Target, the ribosomal silencing factor RsfS from Bacteroidota: MQNKNFIKDVNNDIISKENILKTLYLLKAQEIVSMNMGQLPNSICDFFIIAHGTSSLQVRSIAENLIYELRNHFCYRPHHVEGLQNAEWILIDYGDIVIHLFLESSRRFYDLESLWADTTIEKFDELL

Starting binder, a nanobody: EVQLVESGGGLVQAGGSLRLSCVASGIDISKDFMAWYRQPPGNERDWVATIIGGATIYADSVKGRFTVSRDNAKNTLYLQMNSLEPEDTATYYCWDKRSDIWGQGTLVTVSS

The predicted pose of the binder on its target:
């Protein structure tokens, strides 16, 4: 049993969207974006974070290192990690933040970014 | 009241096929983040596949053999299971992330 307020309260200093985005950048994930899902009524979560790599090996490495860094620096463990073995699309569910790491071709094929056209999408590269 | 009800399980020979259904009520599952899990006898629940909108992710053990689909008009999630192996024997559950509701499960037994 979880609610959005509980996760945010527990995670305020440890797991933040900004820290995840910066870590992904340092891990060389490409075209990093965040989608504000919390703006939607009956939202699934607060944010989707989406990025890609150029090979399945790179995508897996990014995911594994991200999970390691977030666990060791912030003591957070994901609720679910899906797709890690083949790494065409890896989903890391931290509750209120869900991270999607794609092989580039899979990202373009599934196009999650357009499924909720009414969300605010921020490109991390533009923030730098 | 939000409910997910799985059906379609049964006994099947290795190499056979089954199609599982998960009928949702009390929520509209269109484009929702949903998953299939399974619990082999005496073991922990394992992830099988996830669907978000029309996009799907599969566990390596089932990729190429299982297909997730959704019929929005029937508010139903499906799992098509082909080339079944004895290791696929489990109770299969559907799960919806937004509501955090699980179905009751449907038993699949694959005989050699």
């Amino acid at each position: 049993m979880q609610n959005k307020n509980f996760i945010k309260d527990v995670n305020n200093d440890i797991i933040s969207k900004e820290n995840i985005l910066k870590t992904l950048y340092l891990l060389k994930a490409q075209e990093i974006v965040s989608m504000n899902m919390g703006q939607l009524p009956n939202s699934i979560c607060d944010f989707f974070i989406i990025a890609h790599g150029t090979s399945s090996l790179q995508v897996r490495s990014i995911a594994e290192n991200l999970i390691y860094e977030l666990r060791n620096h912030f003591c957070y463990r994901p609720h679910h990690v899906e797709g890690l073995q083949n790494a065409e699309w890896i989903l890391i569910d931290y509750g209120d933040i869900v991270i999607h790491l794609f092989l580039e071709s899979s990202r373009r094929f599934y196009d999650l970014e357009s499924l909720w056209a009414d969300t605010t999408i921020e490109k991390f590269d533009e923030l730098l | 009241e939000v409910q997910l009800v799985e059906s379609g399980g049964g006994l099947v020979q290795a190499g056979g096929s089954l199609r599982l259904s998960c009928v949702a009520s009390g929520i509209d599952i269109s484009k929702d983040f949903m998953a299939w899990y399974r619990q082999p006898p005496g073991n922990e629940r394992d992830w099988v596949a996830t669907i978000i909108g029309g996009a799907t992710i599969y566990a390596d053990s089932v990729k190429g053999r299982f297909t997730v689909s959704r019929d929005n008009a029937k508010n139903t999630l499906y799992l098509q299971m082909n080339s079944l192996e004895p290791e696929d024997t489990a109770t299969y559950y559907c799960w919806d992330k937004r509501s955090d509701i699980w179905g009751q499960g449907t038993l699949v037994t694959v005989s050699s």

The site on RsfS combines strand residues (Phe48, His80, Glu82, Trp89, Leu91, Asp93, Val98, His100), loop residues (including Asn42 to Ile44, Gly83, Glu88, Gly95 and Trp116) and helix residues (Tyr110, Leu112, Leu115). Numbering is sequential along each chain and follows no antibody convention.

Every structure and outcome here is a computer prediction, with no laboratory measurement behind it. Each trial makes two replacements in the binder, applied to the incumbent, meaning the best design so far.

Problem: Trial 1 makes Ile57Asn and Lys97His. Ile57, in CDR2, rests on target Trp89 and Leu91. Lys97, in CDR3, lies against target Ile44, forms a salt bridge with Asp93 and hydrogen-bonds to the Gly95 backbone. How does the pair fare?

Solution: The modelled interface deteriorates sharply, with no reliable pose. Histidine is shorter than lysine and mostly uncharged, so it may forfeit the salt bridge, though either replacement could be responsible. The starting design remains the incumbent.

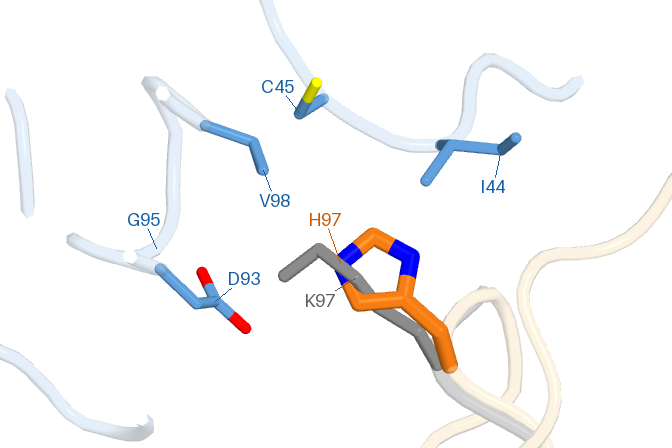
Lys97His overlaid on the earlier pose near target Ile44, Asp93 and Gly95, with the old side chain gray, the new one orange and target residues blue. These views use one predicted model apiece and draw its polar contacts as dashes; the text follows the consensus of the predictions, so the two can differ.

Problem: Trial 2 combines Phe33Ile with Lys97Phe. Phe33, in CDR1, sits against target Ile44, Leu91 and Val98, while Lys97 pairs with target Asp93. What happens?

Solution: By the model, binding is far less likely, and the nanobody cannot be placed with confidence. Phenylalanine cannot form the salt bridge, and isoleucine may underfill the hydrophobic patch. Neither is kept.

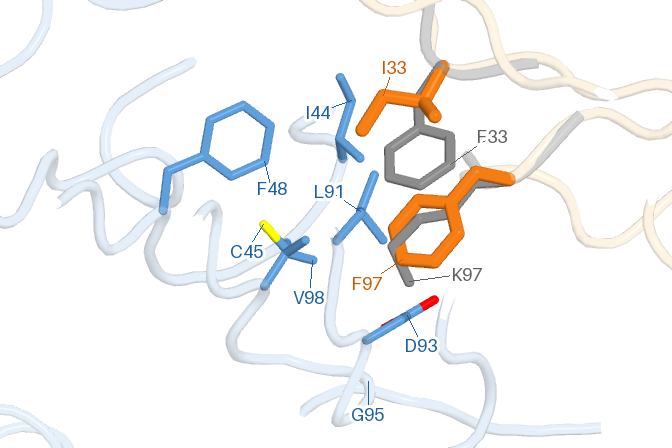
Lys97Phe and Phe33Ile overlaid on the earlier pose near target Ile44, Leu91, Asp93 and Val98.

Problem: Trial 3 pairs Phe33Ile, at the same patch, with Ala55Ile. Ala55, in CDR2, touches target Trp89 and Tyr110. What is the result?

Solution: The modelled interface deteriorates greatly, leaving no dependable pose even with Lys97 intact. Losing the ring at 33 or adding bulk at 55 could account for it. The incumbent stands.

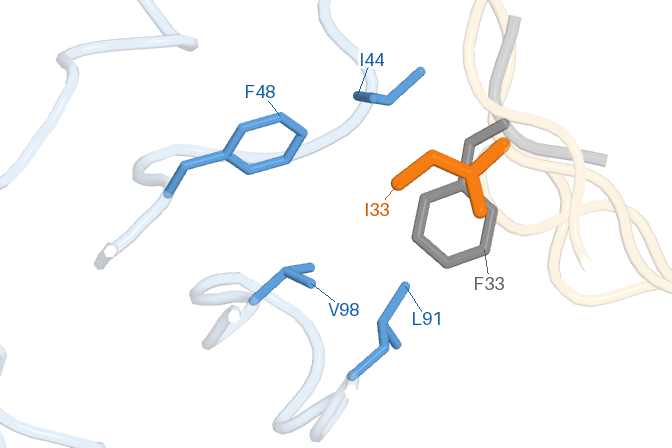
Phe33Ile beside target Ile44, Phe48, Leu91 and Val98.

Problem: Trial 4 makes Ile57Tyr and Arg98Glu. Ile57 contacts target Trp89 and Leu91, and Arg98, in CDR3, lies along target Asn42, Ser43 and Ile44. How does the model respond?

Solution: It finds the variant much less likely to bind and settles on no pose. Tyrosine may be too large, or glutamate unwelcome near target Asp93. Both are dropped.

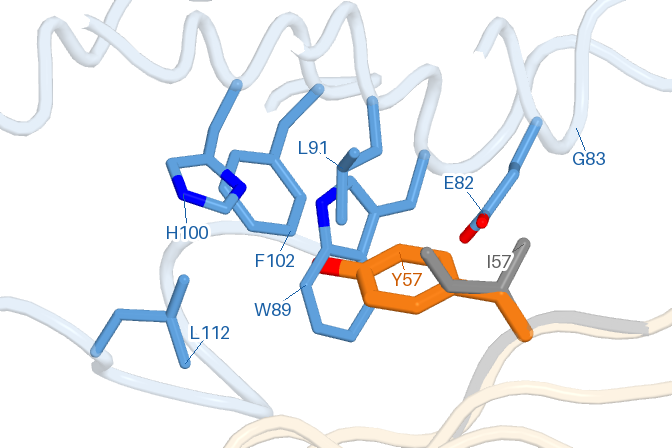
Ile57Tyr overlaid on the earlier pose near target Glu82, Trp89 and Leu91.

Problem: Trial 5 makes Asp32Ile and Ile57Asn. Asp32, in CDR1, only grazes target Ile44, while Ile57 lies on target Trp89 and Leu91. What follows?

Solution: The modelled interface improves greatly, and this variant becomes the incumbent. Asn57 still rests on Trp89 and adds a hydrogen bond to its backbone, while Ile32 has no consistent target contact. The new bond is a plausible cause, but removing the charge at 32 may also matter. Since Asn57 appeared in trial 1 too, suspicion there shifts toward Lys97His.

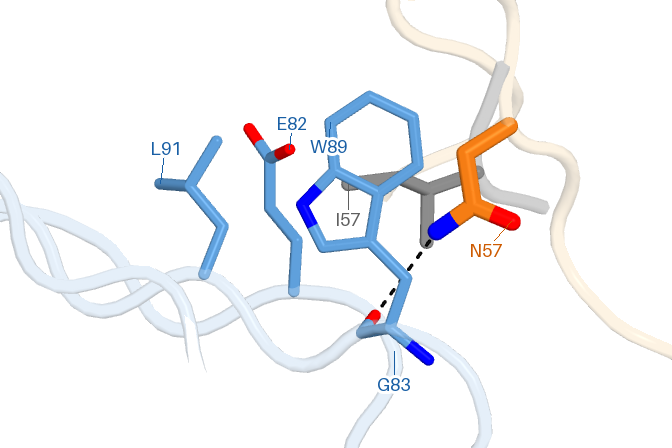
Ile57Asn beside target Glu82, Gly83, Trp89 and Leu91.

Problem: Trial 6 makes Thr56Ser and Asp100Ile. Thr56, in CDR2, hydrogen-bonds through its backbone to target Tyr110. Asp100, in CDR3, makes no lasting contact with the target. What is the effect?

Solution: Binding becomes far less likely by the model, which offers no trustworthy pose. The contacts do not explain this, since serine has the same backbone. The incumbent is unchanged.

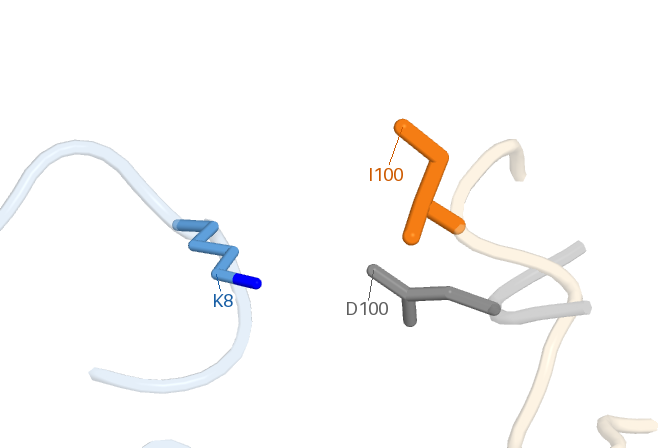
Asp100Ile overlaid on the earlier pose, with target Lys8.

Problem: Trial 7 makes Ala55Leu and Arg98Leu. Ala55 meets target Trp89 and Tyr110, and Arg98 runs along target Asn42 to Ile44. How do two leucines do?

Solution: The modelled interface deteriorates, and both are discarded. Leu55 reaches further, adding target Leu112 and Leu115, but Leu98 retains only Ile44. Elsewhere, binder Ile52 leaves Leu112, Thr56 loses its bond to Tyr110 and Lys97 leaves Ile44. The larger side chain at 55 may gain its contacts by displacing its neighbours.

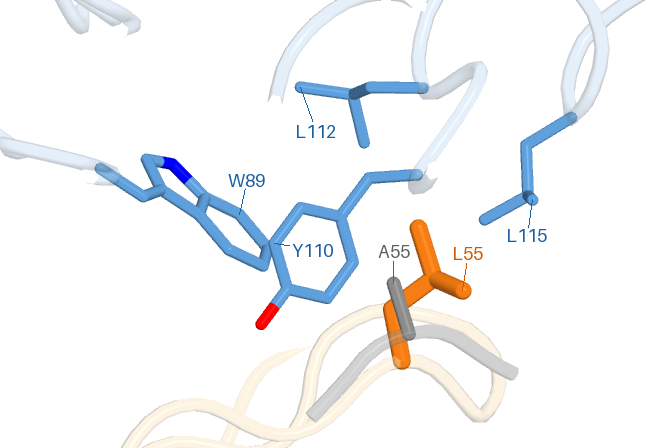
Ala55Leu beside target Trp89, Tyr110, Leu112 and Leu115.

Problem: Trial 8 makes Thr56Asn and Asn57Asp. Thr56 bonds through its backbone to target Tyr110, and Asn57 bonds to the backbone of target Trp89. What does the model predict?

Solution: The variant is much less likely to bind, by the model, so the incumbent stays. Asn56 keeps its bond. Asp57 still touches Trp89 but loses the hydrogen bond, while binder Trp47 and Ile52 part from target Gly83 and Leu112, respectively. Aspartate lacks asparagine's amide donor and brings negative charge near target Glu82, either of which could hurt.

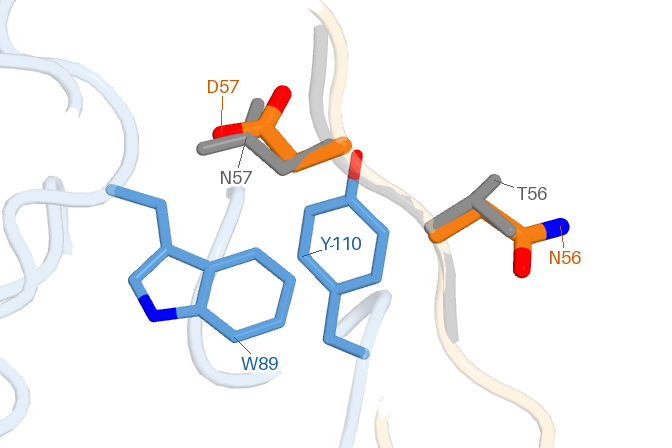
Asn57Asp and Thr56Asn beside target Trp89 and Tyr110.

Problem: Trial 9 makes Asn57Ile and Lys97Thr. Asn57 bonds to the target's Trp89 backbone, and Lys97 to its Asp93 and Gly95. What comes of this?

Solution: The modelled interface deteriorates severely, with no credible pose, and neither is retained. Isoleucine cannot make the side-chain hydrogen bond, although the starting design held a pose without it. That points toward the short, uncharged Thr97.

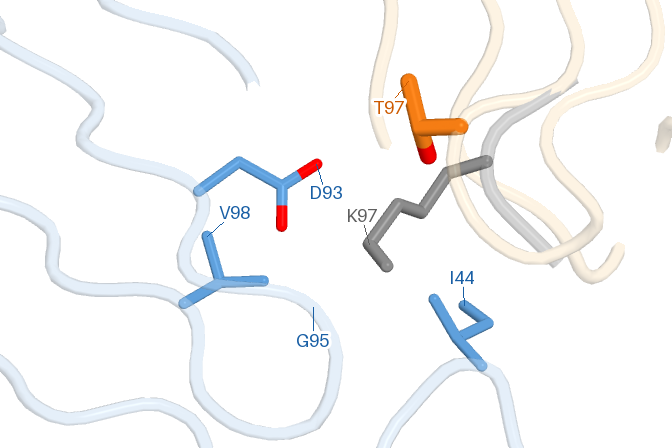
Lys97Thr overlaid on the earlier pose near target Ile44, Asp93, Gly95 and Val98.

Problem: Trial 10 makes Phe33Ser and Ala35Gly in CDR1. Phe33 now covers target Ile44, Phe48, Leu91 and Val98, while Ala35 just brushes target Glu82. How does the variant compare?

Solution: By the model it is far less likely to bind, and its placement is uncertain. Serine probably leaves the hydrophobic patch uncovered, and glycine may loosen the fold. The incumbent holds.

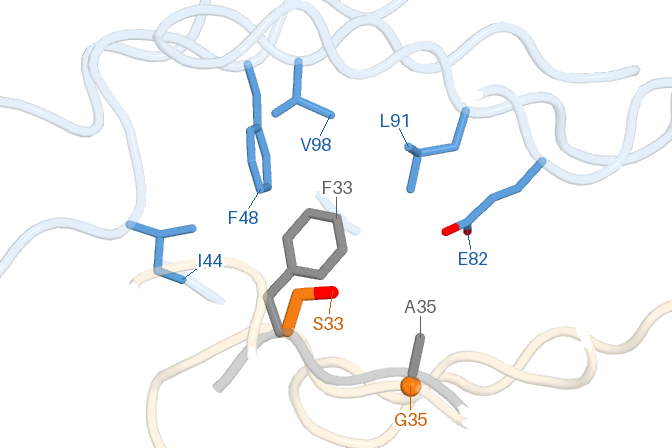
Phe33Ser and Ala35Gly overlaid on the earlier pose near target Phe48, Glu82, Leu91 and Val98.

Problem: Trial 11 makes Lys31His and Thr56Ile. Lys31, in CDR1, lightly touches target Ile44, Leu115 and Trp116. Thr56 makes the backbone bond to target Tyr110. What is the outcome?

Solution: The modelled interface improves, giving a new incumbent with both replacements. His31 only grazes Trp116, and Ile56 preserves the backbone bond. These contacts reveal no clear cause, and neither replacement can claim the gain alone.

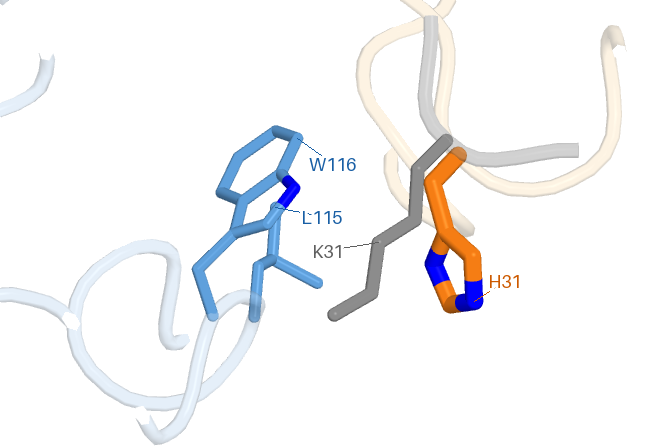
Lys31His beside target Leu115 and Trp116.

Problem: Trial 12 makes Ala55Tyr and Arg98Leu. Ala55 sits against target Trp89 and Tyr110, and Arg98 now contacts target Asn42 and Ile44. What happens?

Solution: A large deterioration of the modelled interface leaves no reliable pose, and the pair is set aside. Leu98 allowed a pose in trial 7, so crowding by tyrosine is a reasonable suspect, although the incumbent has changed since then.

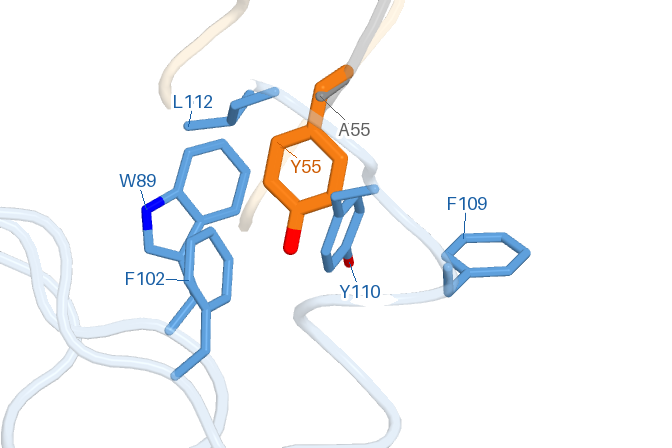
Ala55Tyr overlaid on the earlier pose near target Trp89, Phe109, Tyr110 and Leu112.

Problem: Trial 13 makes Phe33Leu and Arg98Asn. Phe33 covers the hydrophobic patch around target Leu91, and Arg98 lies on target Asn42 and Ile44. How do these fare?

Solution: The model rates binding as much less likely and cannot place the binder confidently. Leucine lacks the ring's broad face and asparagine lacks arginine's reach, so both may contribute. Neither goes forward.

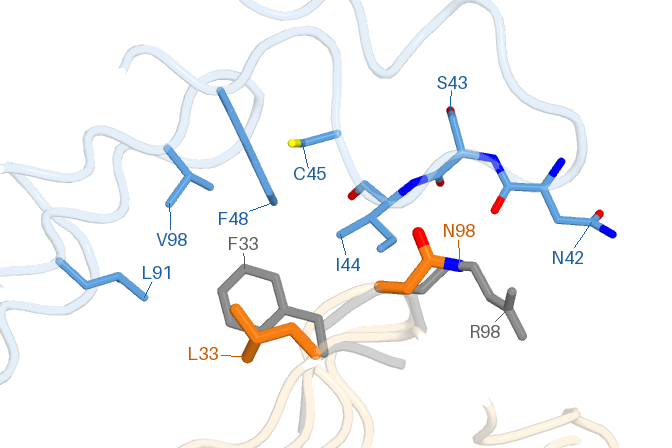
Phe33Leu and Arg98Asn overlaid on the earlier pose near target Asn42, Ile44, Phe48 and Leu91.

Problem: Trial 14 makes Thr50Pro and Ile52Leu in CDR2. Thr50 hydrogen-bonds to target Glu82, and Ile52 nestles against target Phe48, Trp89 and Trp116. What results?

Solution: The modelled interface deteriorates steeply, without a convincing pose. Proline removes the hydroxyl and may distort the binder's strand, while leucine's different branching may fit the aromatic cluster less well. The incumbent remains.

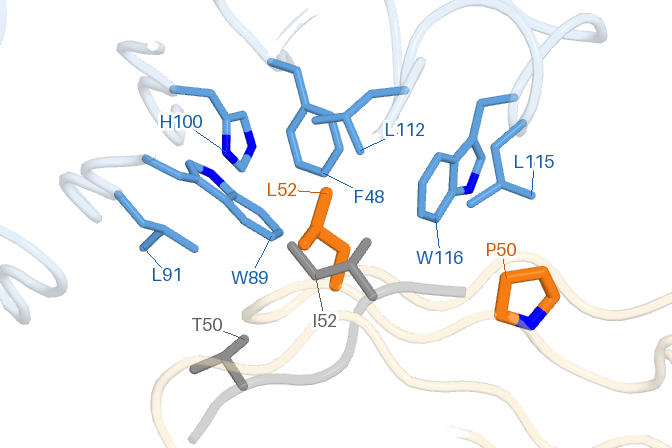
Ile52Leu and Thr50Pro with target Phe48, Trp89, Leu91 and Trp116.

Problem: Trial 15 makes Ile56Arg and Lys97Thr. Ile56 bonds through its backbone to target Tyr110, and Lys97 engages target Ile44, Asp93 and Gly95. What is predicted?

Solution: Binding is far less likely by the model, with no settled pose, so both are rejected. Arg56 may contribute, but every variant lacking Lys97 has lost its pose, which suggests that the salt bridge matters.

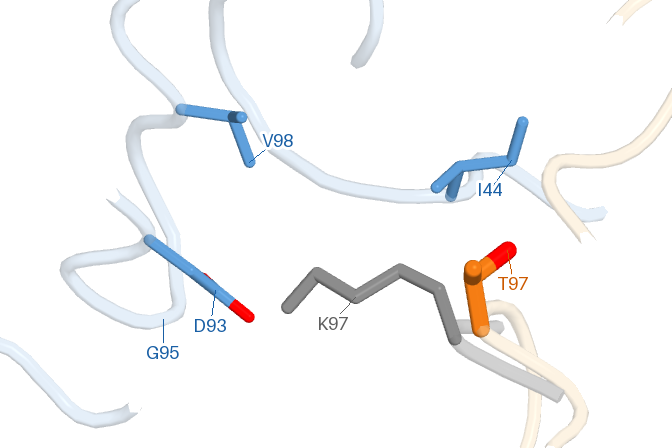
Lys97Thr overlaid on the earlier pose beside target Ile44, Asp93 and Gly95.

Problem: Trial 16 makes His31Lys and Phe33Ile. His31 skims target Trp116, and Phe33 contacts target Ile44, Phe48, Leu91 and Val98. How does this compare?

Solution: The modelled interface deteriorates greatly, and the incumbent is retained. Lys31 grazes Leu115 and Trp116. Ile33 keeps Ile44 and Phe48 but loses Leu91 and Val98, and binder Lys97 now touches Val98. Earlier incumbents accommodated Lys31, so incomplete coverage of the patch is the likelier cause.

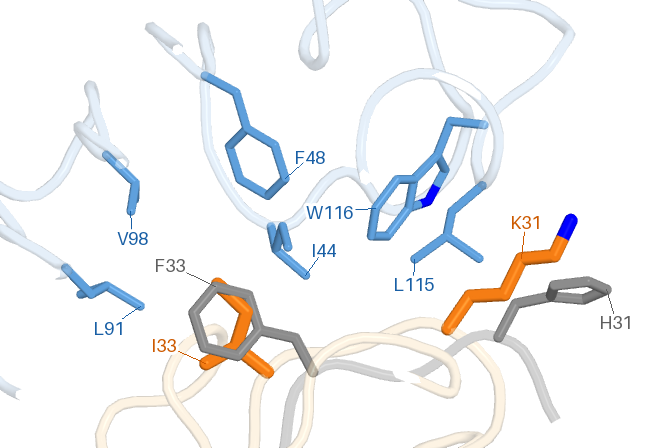
Phe33Ile and His31Lys with target Ile44, Phe48, Leu91, Val98 and Trp116.

Problem: Trial 17 makes Phe33Trp and Ile56Val. Phe33 spans the patch from target Phe48 to Val98, and Ile56 makes the backbone bond to target Tyr110. What follows?

Solution: By the model, this variant is much less likely to bind, and it is not kept. Val56 preserves the bond. Trp33 holds Ile44, Leu91 and Val98 but trades Phe48 for Asp93. Binder Lys97 loses its packing against Asp93 and its bond to Gly95, and binder Trp47 loses a hydrogen bond to target Glu82. The larger ring seems to intrude on the lysine's space.

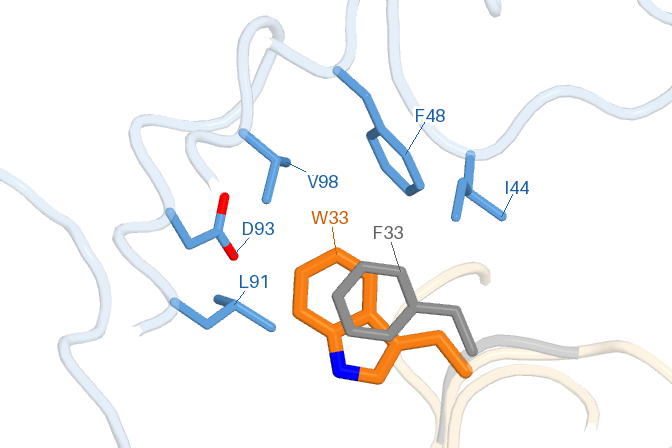
Phe33Trp beside target Ile44, Phe48, Leu91, Asp93 and Val98.

The best design overall comes from trial 11 and carries Lys31His, Asp32Ile, Thr56Ile and Ile57Asn. Its interface is confidently predicted, and by the model it is far more likely to bind than the starting design.

Final sequence: EVQLVESGGGLVQAGGSLRLSCVASGIDISHIFMAWYRQPPGNERDWVATIIGGAINYADSVKGRFTVSRDNAKNTLYLQMNSLEPEDTATYYCWDKRSDIWGQGTLVTVSS

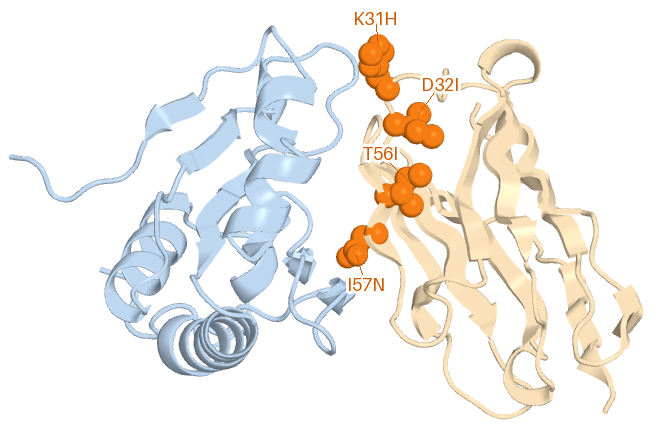
The final complex, with the target pale blue, the binder pale orange and side chains that differ from the start shown as orange spheres.

For this target, the predictions favor phenylalanine at binder position 33, covering target Ile44, Phe48, Leu91 and Val98, beside a lysine at 97 that reaches target Asp93 and Gly95. In CDR2 they favor isoleucine at 52 against the target's aromatic cluster, a small residue at 55, a backbone bond from 56 to target Tyr110, and a neutral amide at 57 for the target's Trp89 backbone. Arginine at 98 supplies reach along the target's Asn42 loop.

Further modelled support comes from binder Tyr37, Trp47 and Thr50, which hydrogen-bond to target Glu82, and from Trp95 and Trp102, which rest on target His80. Binder Asp60 bonds to target Asn86, and Lys63 pairs with target Glu88.

The predictions argue against smaller or larger side chains at 33, replacing the lysine at 97, bulk at 55, and aspartate or tyrosine at 57. Because every replacement came with a partner, these preferences are inferences, firmest at 33 and 97, where several different replacements all accompany large predicted losses.